A binder at this site has to handle an awkward mix of chemistry: a stretch of β-strand where polar and aliphatic side chains alternate, next to a helix bearing flexible, charged lysines. Any polar group it covers gives up water and needs a partner in return. The target here was an HPr family phosphocarrier protein from Butyricicoccus, possibly just one domain of it, and the binder was a 125-residue nanobody.

Target sequence: KKEVPIQMITIEHTVSESVFVHAQVAAELTQKIKPLSSTVRLVKDNASVDANSILSIIGMSIKGGDHISFILSGDSEKQDAKTLSAYLSEKL

Starting nanobody: DVQLVESGGGLVNPGGSLRLSCAASGRTISNDSVGWFRQAPGKEREFVVAITGFGRIIDAVSLEGRFTISRDNAKNTVYLQINSLRPEDTAVYYCASIKGNIYASLPDDDIFDYWGQGTLVTVSS

Computed backbone of the complex, before any changes:
Amino acid sequence: KKEVPIQMITIEHTVSESVFVHAQVAAELTQKIKPLSSTVRLVKDNASVDANSILSIIGMSIKGGDHISFILSGDSEKQDAKTLSAYLSEKL
Amino acid sequence: DVQLVESGGGLVNPGGSLRLSCAASGRTISNDSVGWFRQAPGKEREFVVAITGFGRIIDAVSLEGRFTISRDNAKNTVYLQINSLRPEDTAVYYCASIKGNIYASLPDDDIFDYWGQGTLVTVSS
Repeated sequence: KKEVPIQMITIEHTVSESVFVHAQVAAELTQKIKPLSSTVRLVKDNASVDANSILSIIGMSIKGGDHISFILSGDSEKQDAKTLSAYLSEKL
Repeated sequence: DVQLVESGGGLVNPGGSLRLSCAASGRTISNDSVGWFRQAPGKEREFVVAITGFGRIIDAVSLEGRFTISRDNAKNTVYLQINSLRPEDTAVYYCASIKGNIYASLPDDDIFDYWGQGTLVTVSS
């Protein structure tokens, strides 16, 4: 038997030194993620959270210089990753 | 936008080695994901190996580790070292990139936005 490999797209990102992810930034990030059809998880320091949860994002204590990852899964994961990566480069 | 130019292809004997270069201009690629693909005559283009801006390497398991990618940020250039060459490695080799640190465990060619023109590697029989 053959199984289709699970494919996911990962974005690795270093947070801009001027950024601290508090409630307003977390809300803006979730507003960008919400219309994507992909399931999106946010990873920092081996912790993984749902990137649609403002409270979970705040709890990650993300600040300038942190290395974070977004993991996208879904039928449009490639395009969604390009969309999100562009946003991260501009705003985060 | 970035322009990618491959070089280093040529005719080589089986068992030999070759180093391909992918020189980038118009954009610094130090934080971009860069990969190599190849297309053998009559076959579809296939993924070989990629390196992210953080230095993570993604390679095709079927190539048995004979392909090594490296990056020289001072020269804005990515290299592909091909060892233990076999006739089935004969192909046009393409360098490809995408802005940002984006990768998949099994990349296909539609994830990459920028492509070089290719360099031909021929392994004699």

Every structure and binding effect below was a computed prediction, with no experimental measurement behind it. Numbering runs sequentially along each chain and follows no antibody scheme. Each design made one substitution in the incumbent, the best sequence up to that point.

The first substitution was F54→N in CDR2, where the phenyl ring lay against the target's E12, H13, T14 and H67. With it in place, the binder was predicted to underperform the incumbent by a wide margin. The asparagine hydrogen-bonded to E12 but kept none of the ring's packing. That exchange alone did not establish why the drop was so large.

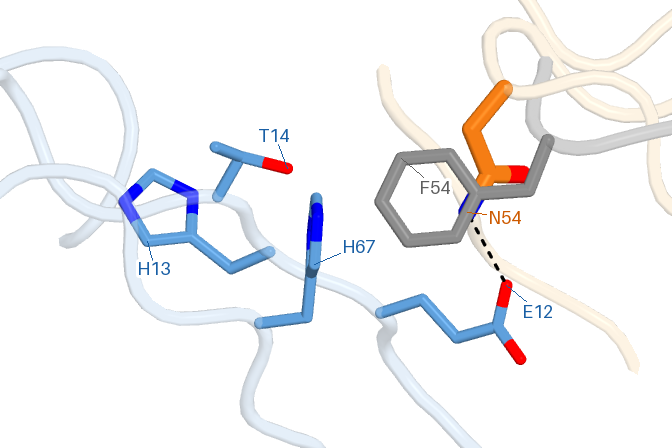
Binder F54→N beside target E12, H13, T14 and H67, with the old side chain in gray, the new one in orange and target residues in blue. Each close-up shows one of several predicted models, with close polar atoms joined by dashes; the discussion ignores those that don't recur across predictions.

R56→D reversed the charge of a CDR2 residue that formed a salt bridge with the target's E12. Applied to the incumbent, it was about neutral for predicted binding. The aspartate found no lasting partner, while the binder's Y103 picked up a hydrogen bond to E12. Either the salt bridge was worth little, as is common for solvent-exposed ion pairs, or the new bond compensated.

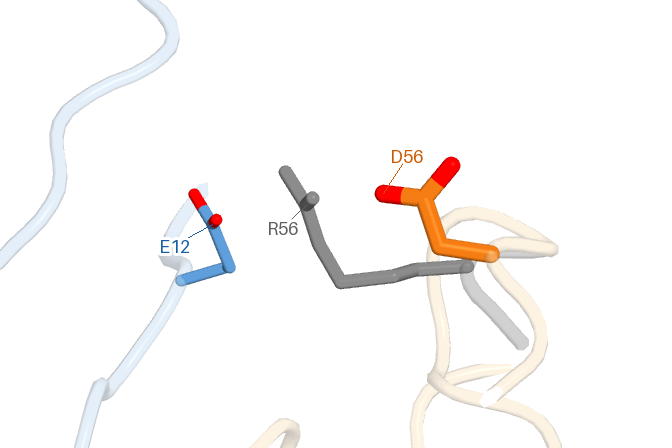
Binder R56→D, shown with target E12.

In CDR3, G100→V added a branched side chain where glycine only grazed S85 on the target's helix. When it was introduced, predicted binding was greatly weakened. The valine did rest against S85, but the binder's N101 lost its packing on target E12, and its I102 lost S85. The new contact seemed to come at the neighbors' expense.

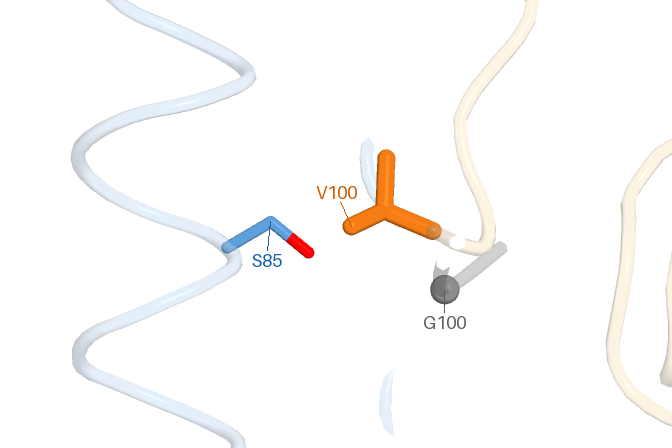
Binder G100→V, shown with target S85.

G100→A put just a methyl group at that same point of light contact with target S85. For this variant, binding was expected to be much weaker than the incumbent's. Alanine hardly reached S85, yet N101 and I102 lost the same contacts as with valine. Since so small a group was enough, the loop probably needed a backbone conformation, or a close fit, that glycine allowed.

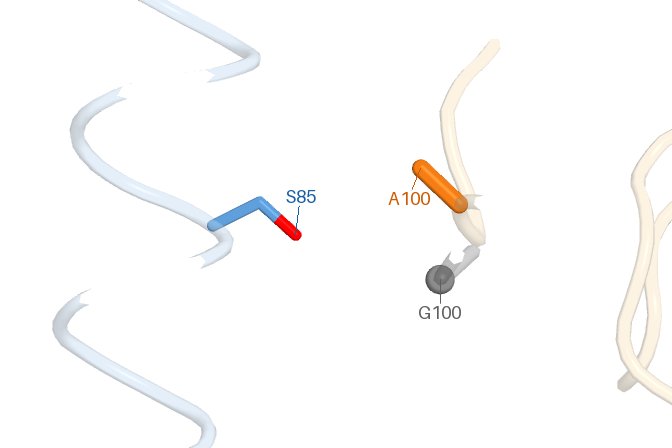
Binder G100→A, shown with target S85.

Further along CDR3, A104→L enlarged a residue that brushed the target's Q7, M8 and I9. Following this substitution, the binder was predicted to bind more weakly. The leucine packed against target I9 and K78, the binder's I102 reached I9, and its I111 gained packing on K78 and a backbone hydrogen bond to K82. Those additions did not explain the decline, though accommodating the leucine may have strained the loop.

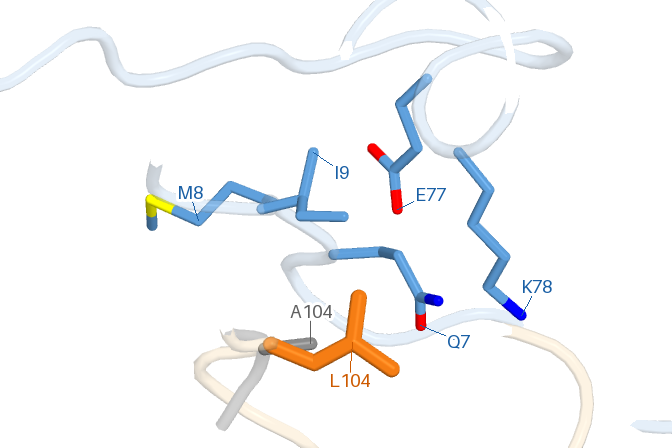
Binder A104→L among target Q7, M8, I9, E77 and K78.

R56→H replaced the arginine paired with target E12 by a shorter, mostly uncharged ring. With histidine there, the binder roughly matched the incumbent in the predictions. H56 hydrogen-bonded to E12, as did the binder's N101 and Y103. Together with the aspartate result, this suggested that E12 could be satisfied in several ways and did not need a positive charge at position 56.

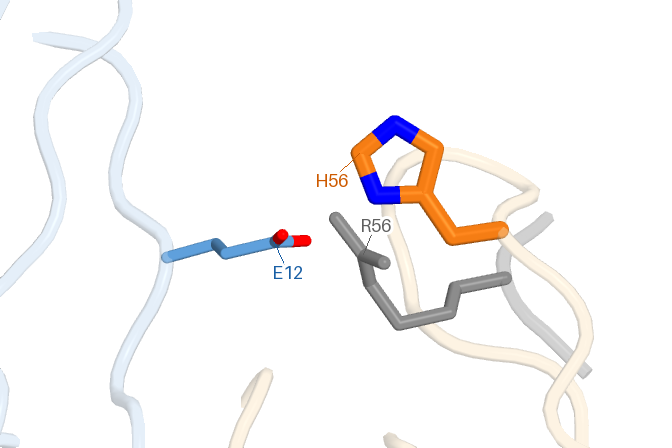
Binder R56→H, shown with target E12.

Y103→K altered a CDR3 residue that made a backbone-to-backbone hydrogen bond with target T10 and laid its ring over T10 and E12. Applied to the incumbent, it strongly disfavored predicted binding. No reliable bound arrangement emerged, so there were no new contacts to interpret. A lysine might in principle pair with E12, but its flexible chain was presumably a poor replacement for a flat ring.

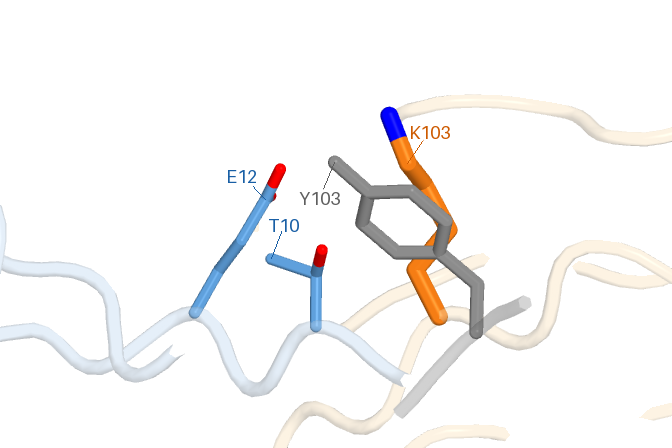
Binder Y103→K, shown with target T10 and E12.

Y103→G removed the side chain covering target T10 and E12 altogether. When it was introduced, modelled binding was again severely weakened, and the binder's placement on the target was uncertain. Glycine can still make backbone hydrogen bonds, but it offers no side-chain surface and loosens the chain, and either could have undermined the pairing with the strand.

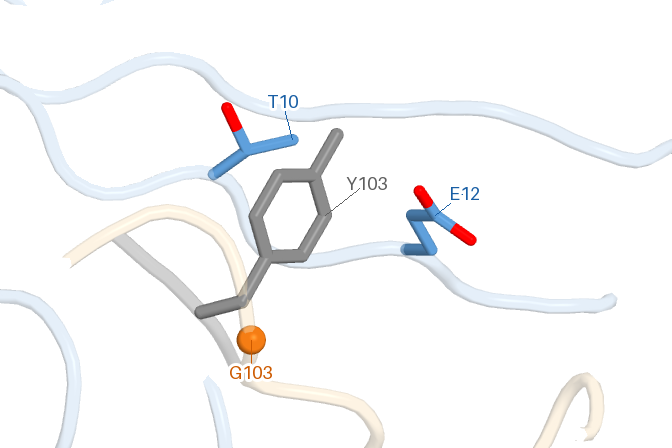
Binder Y103→G, shown with target T10 and E12.

Y103→V swapped that same ring over target T10 and E12 for a small β-branched group. Binding was expected to be weaker than the incumbent's, though the drop was smaller than with lysine or glycine. The backbone bond to T10 survived without the packing, while the binder's S105 gained hydrogen bonds to the backbone of target M8 and its I111 settled against K78. Valine's preference for extended conformations may have preserved the pairing, with tyrosine supplying both that geometry and a broad face.

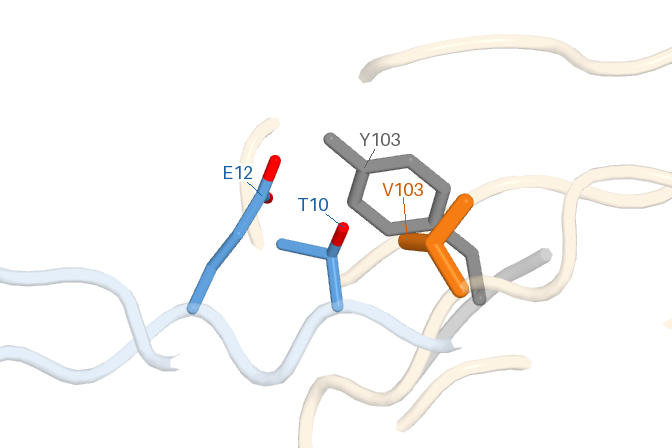
Binder Y103→V, shown with target T10 and E12.

A104→V returned to the alanine that skimmed target Q7, M8 and I9. Following this substitution, the binder was predicted to hold the target less tightly. Valine packed on I9, and the binder's I111 gained contact with target K78. Both larger residues had now added contacts and fared worse, which hinted that this part of the loop sat best with a small side chain.

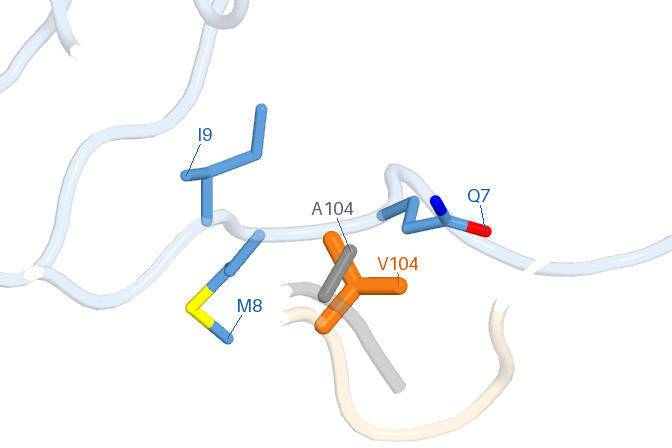
Binder A104→V beside target Q7, M8 and I9.

I102→T put a hydroxyl into a CDR3 side chain that nestled against A81, K82 and S85 of the target's helix. With it in place, the binder was predicted to fall far short of the incumbent, and no dependable complex was obtained. Threonine keeps the β-branch, so the likely trouble was reduced nonpolar bulk and the cost of burying a polar group between helix and strand.

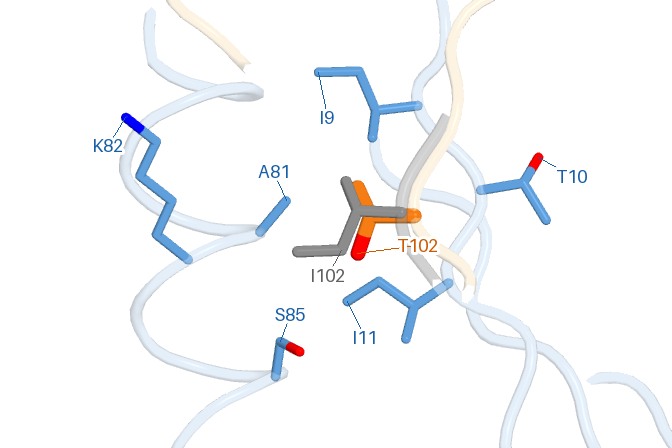
Binder I102→T among target I9, T10, I11, A81, K82 and S85.

D113→E lengthened by one methylene a CDR3 acid that formed a salt bridge with target K82. Applied to the incumbent, it disfavored binding in the model. The glutamate made no persistent contact with the target, although the backbone of the binder's I111 gained a hydrogen bond to K82. With the charge unchanged, this ion pair apparently depended on the carboxylate's exact reach.

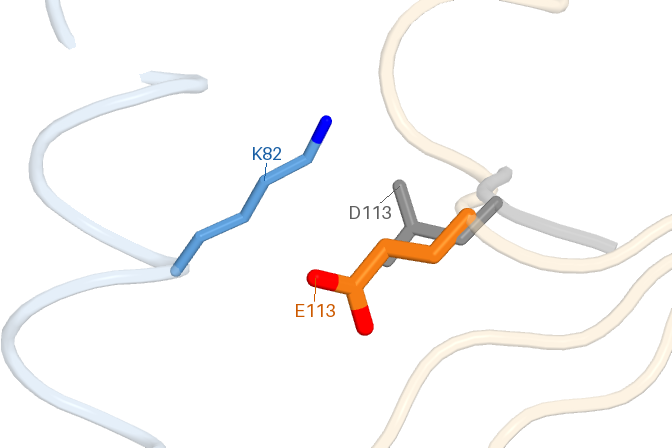
Binder D113→E, shown with target K82.

I111→P constrained the CDR3 backbone at a residue that only lightly touched target I9 and K82. When it was introduced, predicted binding was weakened. Proline made just glancing contact with I9 and K78. The binder's S105 gained hydrogen bonds to the backbone of target I6 and M8, but its D108 lost a salt bridge with K78. Proline may have reshaped the loop without adding useful surface.

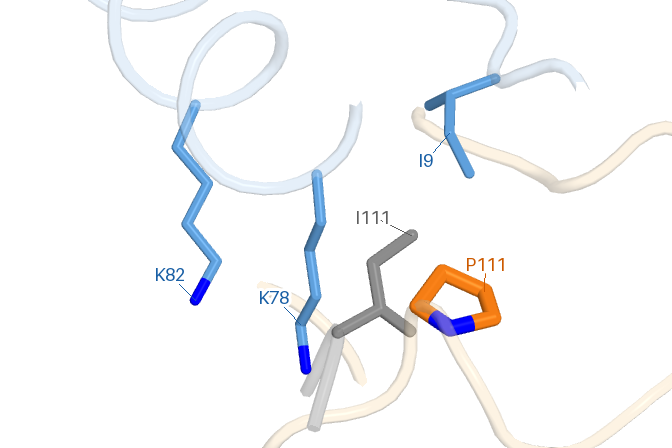
Binder I111→P beside target I9, K78 and K82.

Back in CDR2, F54→R replaced the ring lying on target E12, H13, T14 and H67 with a long cationic chain. For this variant, binding was expected to be on par with the incumbent's. The arginine both packed against and hydrogen-bonded to H67, and the binder's L106 gained packing on target Q7. An aromatic residue therefore seemed unnecessary here.

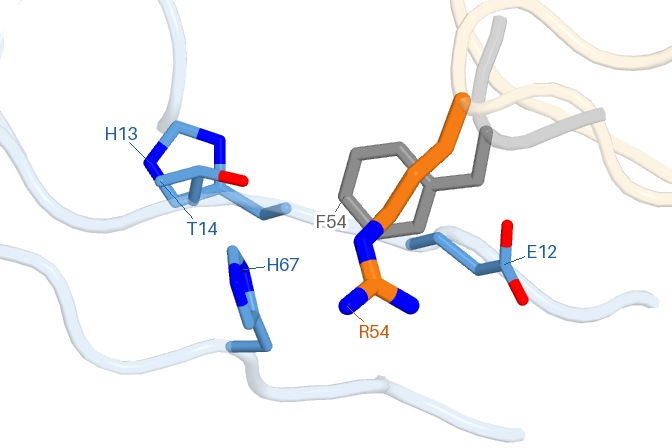
Binder F54→R beside target E12, H13, T14 and H67.

F54→G deleted the side chain that met target E12, H13, T14 and H67. Following this substitution, the binder was predicted to bind more strongly, and the design became the new incumbent. Glycine had no sustained target contact, while the binder's Y103 gained a hydrogen bond to E12. That bond had also appeared in the position 56 variants without a net benefit, so it was an incomplete explanation. Glycine may have let CDR2 relax, but the contacts did not account for the spread between asparagine, arginine and glycine.

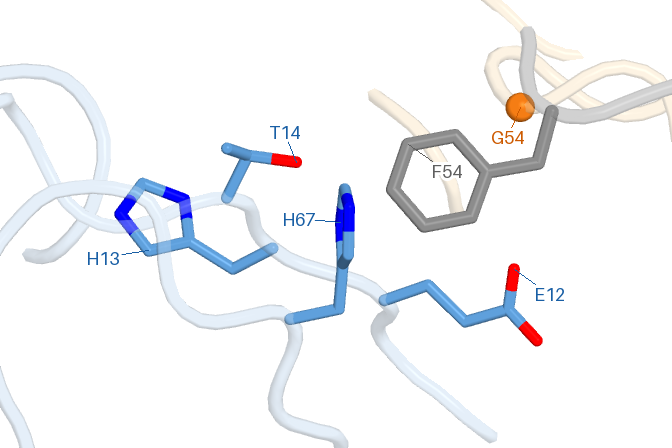
Binder F54→G beside target E12, H13, T14 and H67.

I111→F was made in the G54 background, where the isoleucine packed against target I9. With phenylalanine in place, the binder was predicted to outperform the incumbent, and this substitution was kept too. F111 stayed against I9, and its backbone hydrogen-bonded to target K78. The binder's I98 gained packing on K78, and its N101 gained a hydrogen bond to the backbone of E12. Its I102 shifted from target A81 and S85 to I11, and Y103 lost its hydrogen bond to E12. The larger ring plausibly covered I9 better and reseated the loop, though no single contact could be given the credit.

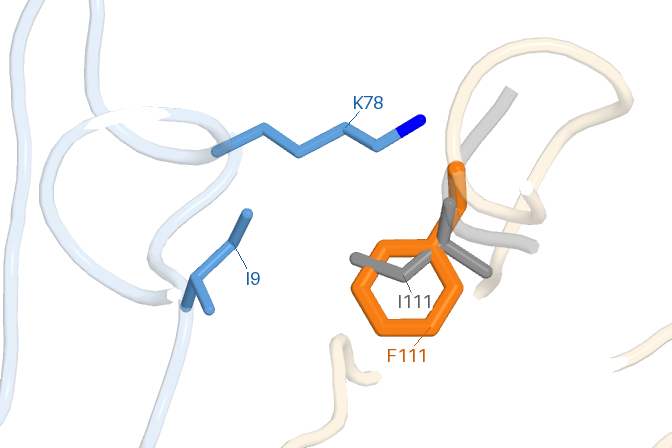
Binder I111→F, shown with target I9 and K78.

The best design overall carried F54→G and I111→F. It was predicted to bind better than the starting nanobody, with moderate confidence in the modelled interface.

Final nanobody: DVQLVESGGGLVNPGGSLRLSCAASGRTISNDSVGWFRQAPGKEREFVVAITGGGRIIDAVSLEGRFTISRDNAKNTVYLQINSLRPEDTAVYYCASIKGNIYASLPDDDFFDYWGQGTLVTVSS

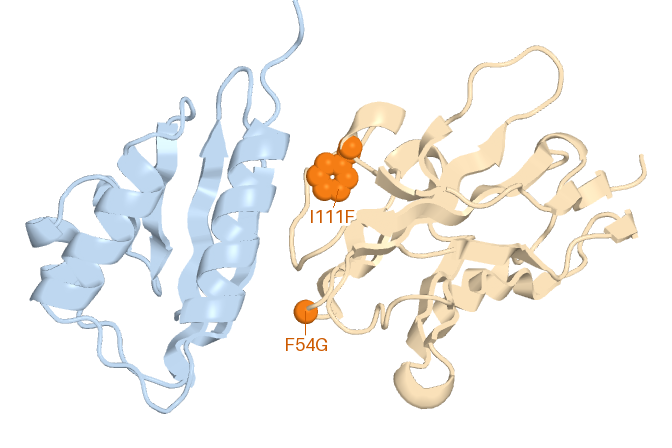
The whole final complex, with the target in pale blue, the binder in pale orange and the positions changed from the start as orange spheres.

Taken together, the predictions favored a binder whose CDR3 paired with the target's strand, through the backbones of N101 and Y103 against target E12 and T10, while reaching across to the helix. They preferred tyrosine at binder position 103 over T10 and E12, nonpolar isoleucine at 102 near I11, phenylalanine at 111 against I9, and the short aspartate at 113, which ended up bridging to both K78 and K82. Small residues were favored elsewhere in the binder: glycine at 54 and 100, and alanine at 104. Position 56 tolerated a basic, neutral or acidic residue. The modelled results argued against a side chain at 100, extra bulk at 104, a polar residue at 102, losing the ring at 103, proline at 111, a longer acid at 113 and asparagine at 54.